Engineer: The target is the ATP synthase epsilon chain from Kushneria.

Target sequence: MATMQCNIVSAERNIFAGEVERVVAISVLGELGILRGHEPTLTELKPGPVRIIHDGGEEEIYFVSGGFLEVQPNMVIVLADSADRARDLDAAEAEKARDEARSALQGKNSEMDYQQALAEIEAATARLRTLSQLRNRRGNS

Starting minibinder: PYTEEELRLLAASFKLIRKLKRLIAAVRKYMKERGGSPEIEELLDAAEEESQESMAYVIEVFSRR

Modelled complex:
């Protein structure tokens, strides 16, 4: 009875789905601890851990790179940019993430970053427009 | 309530909205320091409007369910 439905999802996959007692996440406005009956809330998440506490006290931790948290009295949805279970992350993945960040810094300069950012803005805007049209036109074809 | 496909489409939308917000802010900061152009300002305004409209849609979807 003291549980709620929790989903953690990214664009690429469903990361977690199940009944949980408590979810703890780091919002841009501060840390949130969510139990069944929590008032409706929609907030942006900072990069950081999302802790899932199951009935009986077992805990799972997911690292999310950012996203949004939607809370209703009987469910919690995390829409993550990316997320992985902390148990599945290891030294190799941490090293890979560090290497990718290092490579990005080495290959960038302010002028190249500016033109690339404009191109990415145009591409992301077009993709977002397309996604909105597809959802708004459900069954239209 | 939500299908897995619906959740993933919402996640994709939020990811793009967050990317746009970050990139627009970065470009505006750059233009403030170096000057911009009306064409680039129109591009940024259109992208911001699309991002805001998409966010409002997602909020409306969550409010209905």
């Amino acid at each position: 009875m003291a549980t709620m439905q929790c989903n953690i999802v990214s664009a690429e996959r469903n990361i977690f789905a199940g009944e949980v007692e408590r979810v703890v996440a780091i919002s841009v406005l501060g840390e949130l601890g969510i139990l069944r009956g929590h008032e409706p809330t929609l907030t942006e998440l900072k990069p950081g851990p999302v802790r899932i506490i199951h009935d009986g006290g077992e805990e799972e931790i997911y690292f999310v790179s950012g996203g949004f948290l939607e809370v209703q009295p009987n469910m919690v949805i995390v829409l993550a940019d990316s997320a992985d279970r902390a148990r599945d992350l290891d030294a190799a993945e941490a090293e890979k993430a560090r290497d990718e960040a290092r490579s990005a810094l080495q290959g960038k300069n302010s002028e190249m970053d500016y033109q690339q950012a404009l191109a990415e803005i145009e591409a992301a805007t077009a993709r977002l427009r397309t996604l909105s049209q597809l959802r708004n036109r459900r069954g239209n074809s | 309530p939500y299908t897995e496909e619906e959740l993933r489409l919402l996640a994709a939308s939020f990811k793009l909205i967050r990317k746009l917000k970050r990139l627009i802010a970065a470009v505006r900061k750059y233009m403030k320091e170096r000057g911009g152009s009306p064409e680039i300002e129109e591009l940024l305004d259109a992208a911001e409007e699309e991002s805001q409209e998409s966010m409002a849609y997602v909020i409306e979807v969550f409010s209905r369910r």

Analyst: All structures and effects on binding here are computed predictions, not measurements.

Engineer: What happens with L10F and A12W in the binder?

Analyst: L10 rests on target L79, and A12 on target A11. The pair is predicted to be tolerated, and the starting design remains the incumbent. W12 adds a contact with target R127, while F10 only grazes L79 and binder S13 loses its hydrogen bond to target R135. Gains and losses may cancel.

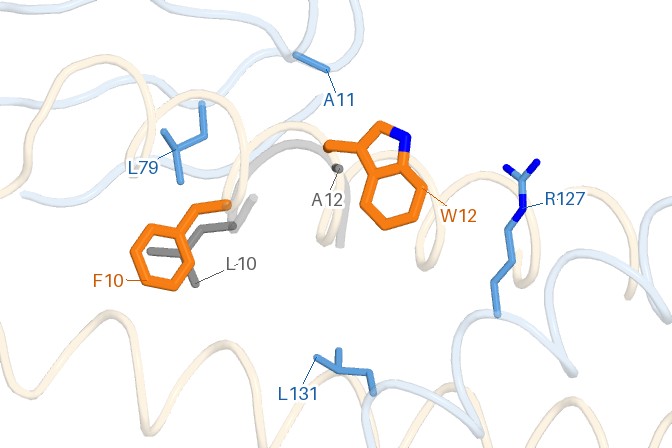
L10F and A12W near target A11, L79 and R127, with old side chains gray, new ones orange and target residues blue. In every panel, a dashed line is a polar contact in that particular model; the text follows the consensus of the predictions, so the two can differ.

Engineer: What about L7F, in the first helix?

Analyst: L7 lies against target strand residues N7, V9 and I77. The design ranks worse. It has no reliable pose, so contacts cannot explain why phenylalanine fares poorly here.

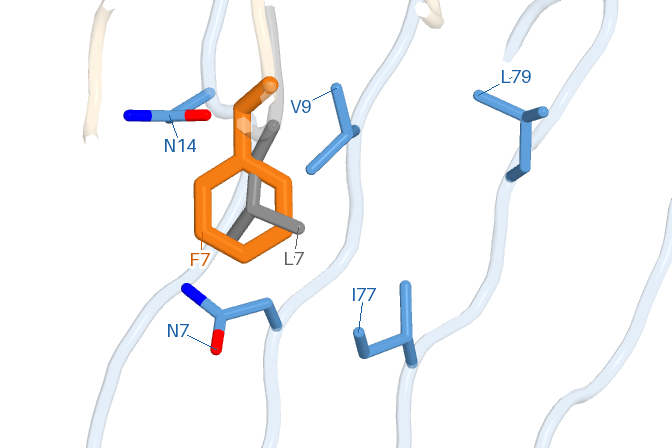
L7F beside target N7, V9 and I77.

Engineer: And E6D with R8D?

Analyst: E6 skims target R138, and R8 lies across target V9, A11 and R13. Predicted affinity falls, with no dependable pose. Aspartate shortens both side chains and reverses the charge at position 8, so either mutation could be responsible.

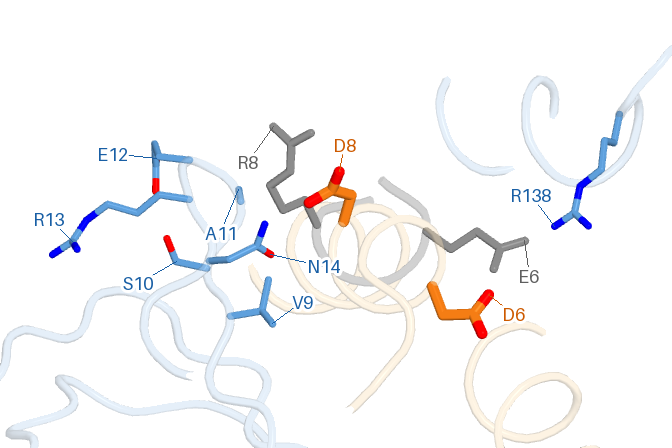
E6D and R8D, overlaid on the earlier pose, near target V9, A11, R13 and R138.

Engineer: How do L9K and R34N fare?

Analyst: L9 just brushes target L131, as R34 does target E111. The design ranks about level, so the incumbent stays. Neither new residue holds a steady target contact, suggesting that both positions are peripheral in this design.

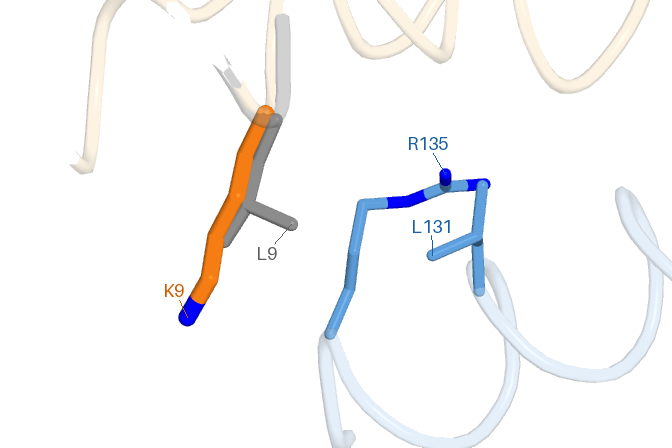
L9K near target L131 and R135.

Engineer: What about R18M with E50D?

Analyst: R18 forms salt bridges with target E44 and D81 and touches G66 and F68. E50, in the second helix, pairs with target R129 and lies on T125 and L128. The design underperforms in silico, and its placement is uncertain. Methionine lacks the charge and aspartate has less reach, so ion pairing could suffer at either site.

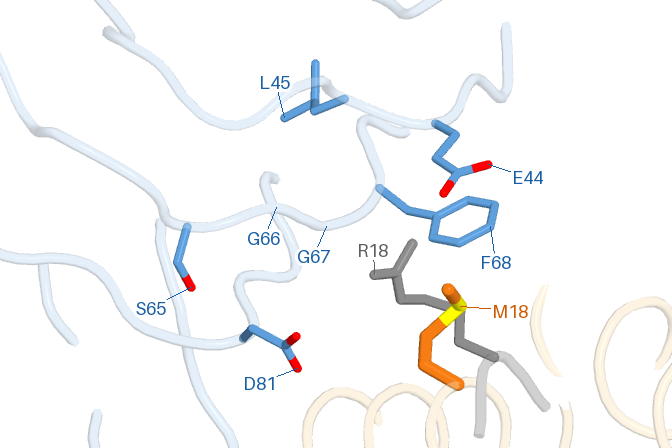
R18M among target E44, G66, F68 and D81.

Engineer: And S13D alone?

Analyst: S13 hydrogen-bonds to target R135. Predicted affinity is essentially unchanged, and the mutation is not kept. D13 makes a salt bridge with R135, perhaps offset by lost packing against target A11 and E120.

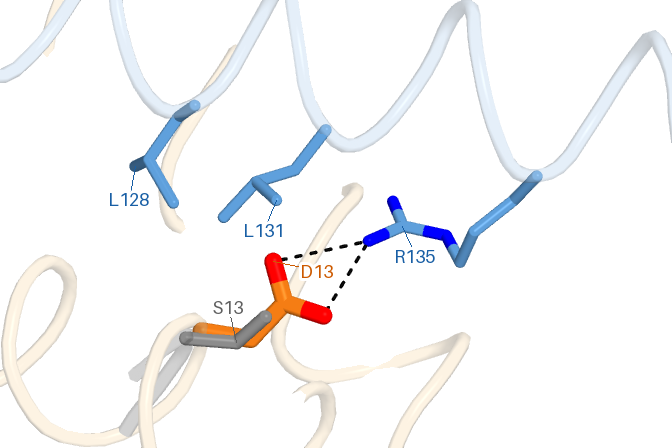
S13D near target L128, L131 and R135.

Engineer: What does Y30H do?

Analyst: Y30 leans on target Y114. Histidine is predicted to be tolerated, without displacing the incumbent. It also meets Y114, so the smaller ring seems to do a similar job.

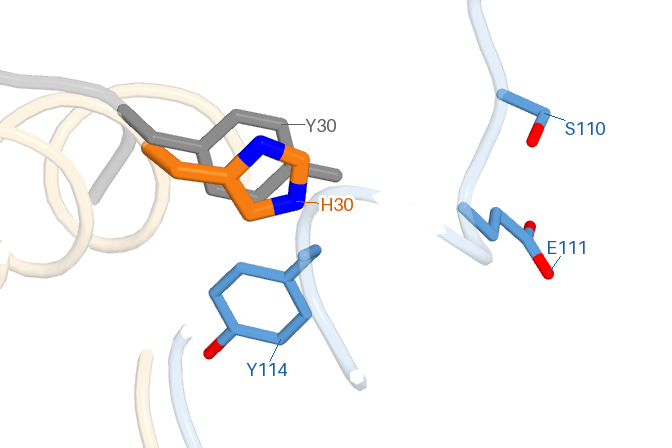
Y30H beside target E111 and Y114.

Engineer: How about A11L with K21H?

Analyst: Binder A11 nestles against target S10 and L79, while K21 has no lasting target contact. This ranks worse and yields no trustworthy pose. Leucine may crowd the alanine's site, though K21H could also contribute.

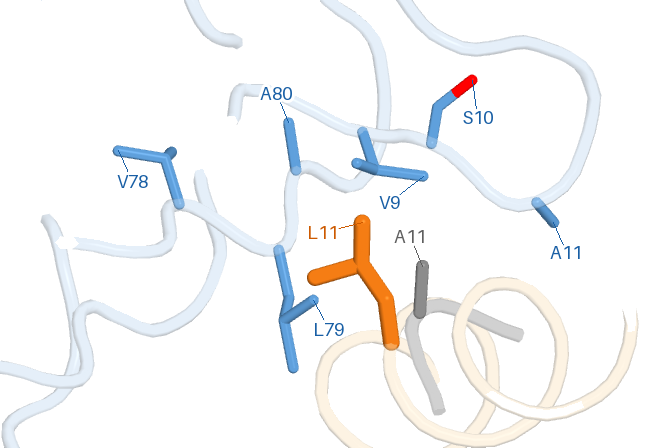
A11L, overlaid on the earlier pose, near target S10 and L79.

Engineer: And R8L with L16P?

Analyst: R8 touches target V9, A11 and R13, and L16 sits on target helix residues A124, R127 and L128. The pair is predicted to be damaging, and the pose is unresolved. Proline lacks the backbone hydrogen a helix needs and probably distorts this one, but losing the arginine may matter too.

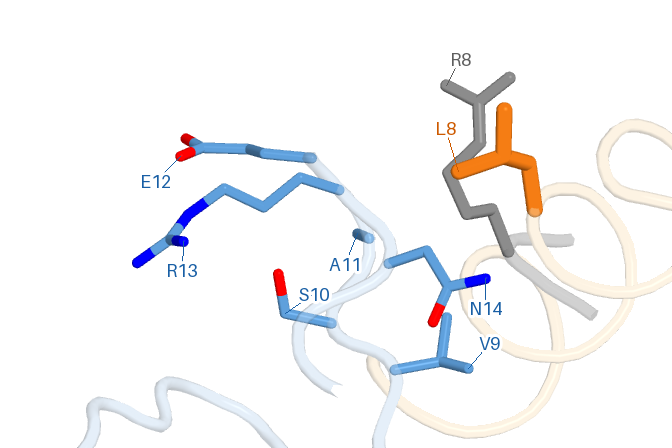
R8L near target V9, A11 and R13.

Engineer: What comes of E4M and Y30R?

Analyst: E4 hydrogen-bonds to target N14, and Y30 contacts target Y114. The design outperforms the start in silico and becomes the incumbent. M4 touches N14 without the hydrogen bond, R30 stays on Y114, and binder L43 gains target L118. Arginine can lie favorably against an aromatic ring, but neither mutation is isolated.

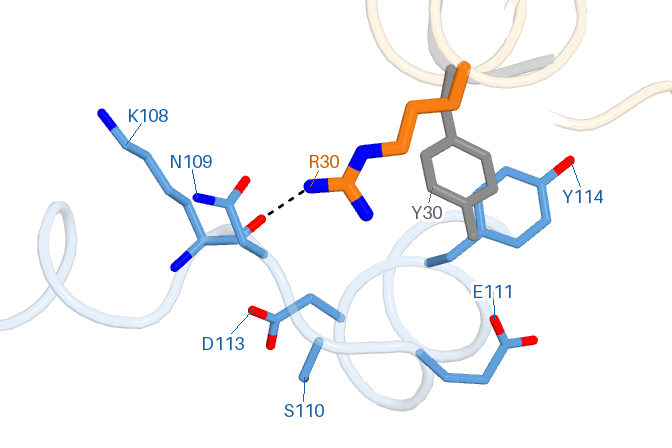
Y30R near target E111, D113 and Y114.

Engineer: On that background, what about I40Y and L44M?

Analyst: In the second helix, I40 meets target Y114 and L118, and L44 hardly reaches target I121. Predicted affinity falls. Y40 keeps the same partners and M44 settles onto I121, so the contacts leave the decline unexplained.

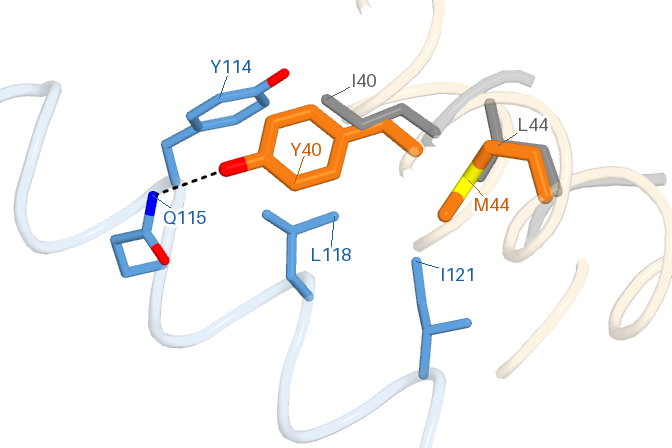
I40Y and L44M facing target Y114, L118 and I121.

Engineer: And A11N by itself?

Analyst: This is the binder alanine against target S10 and L79. The design ranks far worse, with no credible pose. Together with the design containing A11L, that suggests little room here, and burying a polar amide may add to the cost.

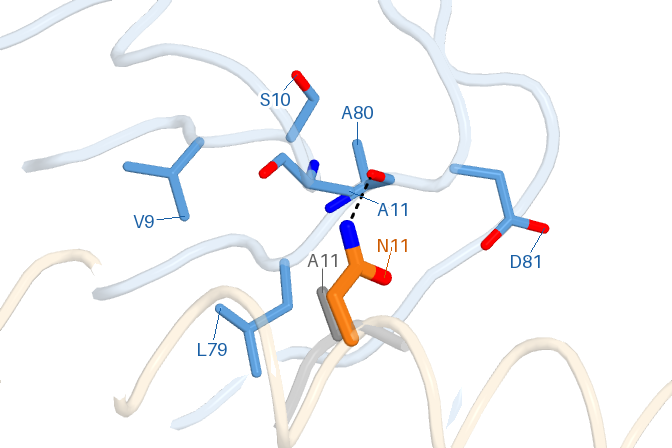
A11N among target S10, L79 and D81.

Engineer: What does Y57E do?

Analyst: Y57, in the second helix, lies against target R135. The mutation is predicted to be advantageous and is carried forward. E57 forms a salt bridge with R135 and a hydrogen bond with target S132, while binder Y2 gains a hydrogen bond to target Q72. Matching the arginine's charge is the likely benefit.

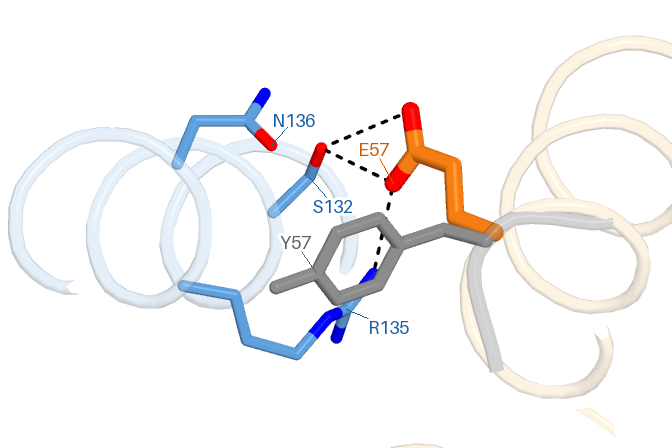
Y57E beside target S132, R135 and N136.

Engineer: How about F14D with E57S?

Analyst: F14 covers target strand residues L42, F68 and L79, and E57 holds target S132 and R135. Predicted affinity falls steeply, and no clear pose emerges. Aspartate probably suits that hydrophobic patch poorly, and serine cannot form the salt bridge, so both may hurt.

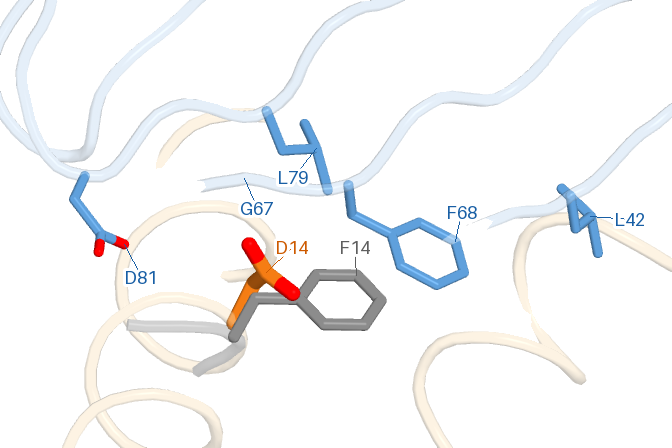
F14D facing target L42, F68 and L79.

Engineer: And R22W with E57D?

Analyst: R22, in the first helix, touches target L105, and E57 again engages target S132 and R135. The design underperforms in silico. W22 contacts target A101 instead, D57 scarcely reaches either partner, and binder Y2 loses its bond to target Q72. Glutamate's length may matter as well as its charge, although R22W clouds the comparison.

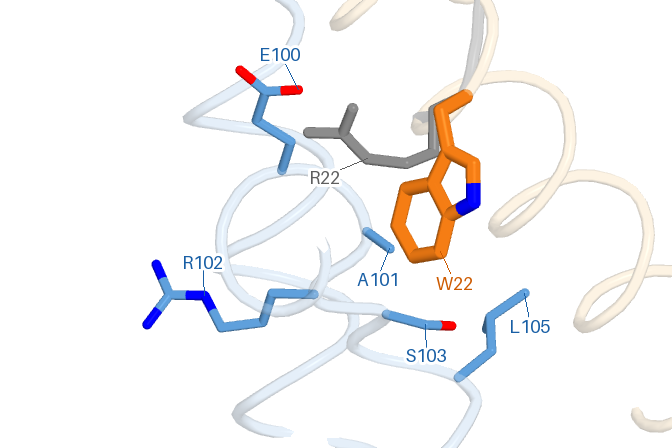
R22W near target A101 and L105.

Engineer: What about L16I and I24V?

Analyst: L16 rests on target A124, R127 and L128, while I24 grazes target I121. Predicted affinity rises, making this the incumbent. Both positions keep their contacts, but binder L9 gains target L134 and binder R30 hydrogen-bonds to the backbone of target S110. A subtle reseating of the helix could be responsible.

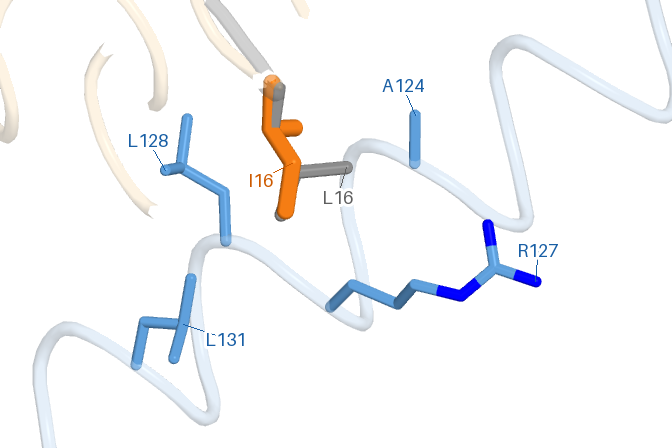
L16I against target A124, R127 and L128.

Engineer: How do L7Y and E50Q fare?

Analyst: L7 contacts target N7, V9 and I77, and E50 has its salt bridge to target R129. The pair is predicted to be severely damaging. Y7 retains only I77, and Q50 keeps its packing but trades the salt bridge for a hydrogen bond. Binder Y2 also leaves target M75 and I77. Weaker charge pairing, poorer strand packing or both could explain it.

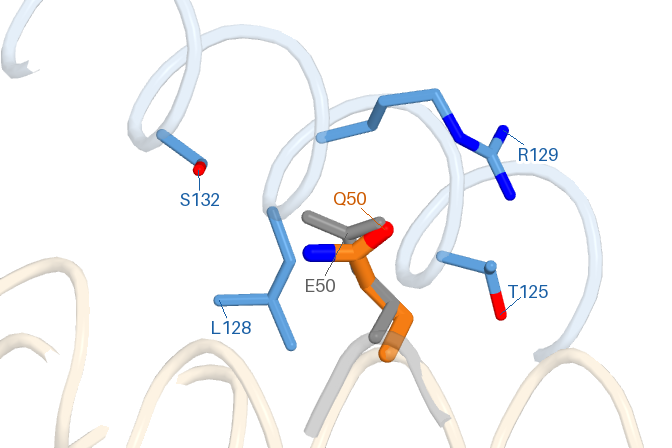
E50Q beside target T125, L128 and R129.

Engineer: And R34N with F62L?

Analyst: In the incumbent, R34 lies on target Y114, and F62, late in the second helix, on target E70 and L79. This ranks far worse. N34 loses steady contact, L62 touches target L42 and E70 but not L79, and binder R18 slips off target F68. The earlier tolerance of R34N points toward F62L, but R34 had only a marginal contact then, so the cause remains uncertain.

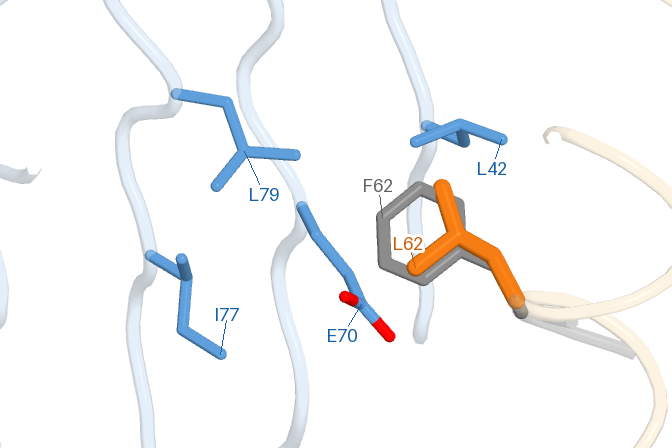
F62L near target L42, E70 and L79.

Engineer: What about L7Y with V61E?

Analyst: L7 sits on target N7, V9 and I77, while V61, in the second helix, has no consistent target partner. The design ranks better, and both mutations are kept. Y7 hydrogen-bonds to target E70 and lies against M75, I77 and L79, as binder Y2 leaves M75 and I77. E61 makes no steady target contact. The hydroxyl may offer what phenylalanine could not, but L7Y also appears in a much poorer design, so any benefit seems to depend on the accompanying mutation.

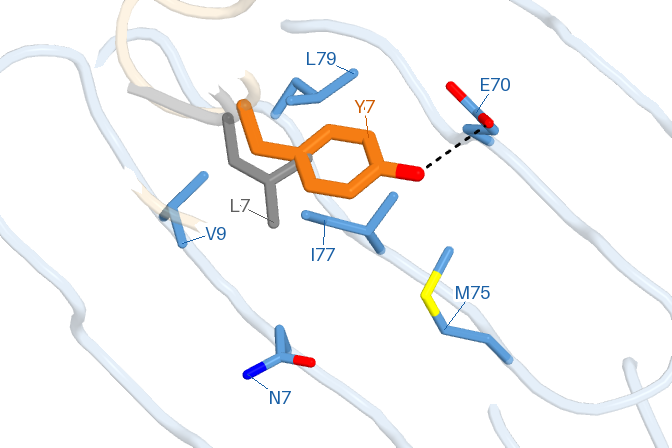
L7Y among target E70, M75, I77 and L79.

Engineer: Which design is best overall?

Analyst: That one, which ranks far better than the start in silico. It carries E4M, L7Y, L16I, I24V, Y30R, Y57E and V61E.

Final sequence: PYTMEEYRLLAASFKIIRKLKRLVAAVRKRMKERGGSPEIEELLDAAEEESQESMAEVIEEFSRR

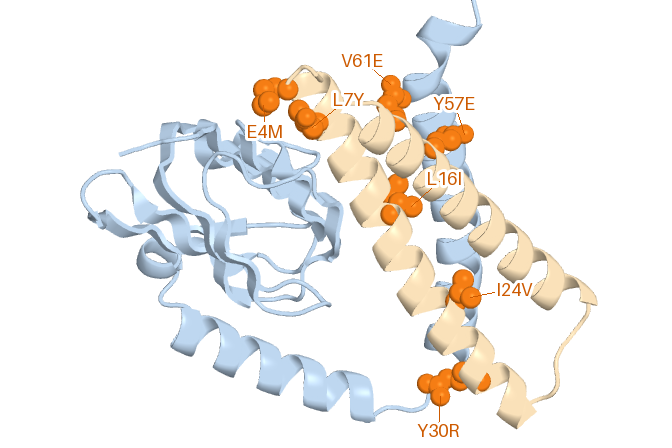
The whole final complex, with the target pale blue, the binder pale orange and side chains that differ from the start as orange spheres.

Engineer: What does this target want from a binder?

Analyst: The predictions favor covering two hydrophobic surfaces and pairing the charges around them. On the target's strands, around L42, F68, I77 and L79, they favor a small alanine at binder position 11 and aromatic rings at 14 and 62. Tyrosine fits at binder position 7 when it reaches target E70, as it does alongside V61E. Along the target's helix, from Y114 to L128, aliphatic binder residues I16, I17, L20, L23, V27, I40 and L43 supply the packing, with binder R30 against Y114.

For charge, the favored design pairs binder R18 with target E44 and D81, binder E50 with target R129, and binder E57 with target R135. Of the gains, only Y57E is isolated as a single mutation.

The predictions argue against enlarging binder A11 or placing phenylalanine at 7. Less certainly, because the mutations come in pairs, they disfavor replacing binder R8 or R18, charge at 14, proline at 16, tyrosine at 40, leucine at 62, and shortening or neutralizing the glutamates at 50 and 57.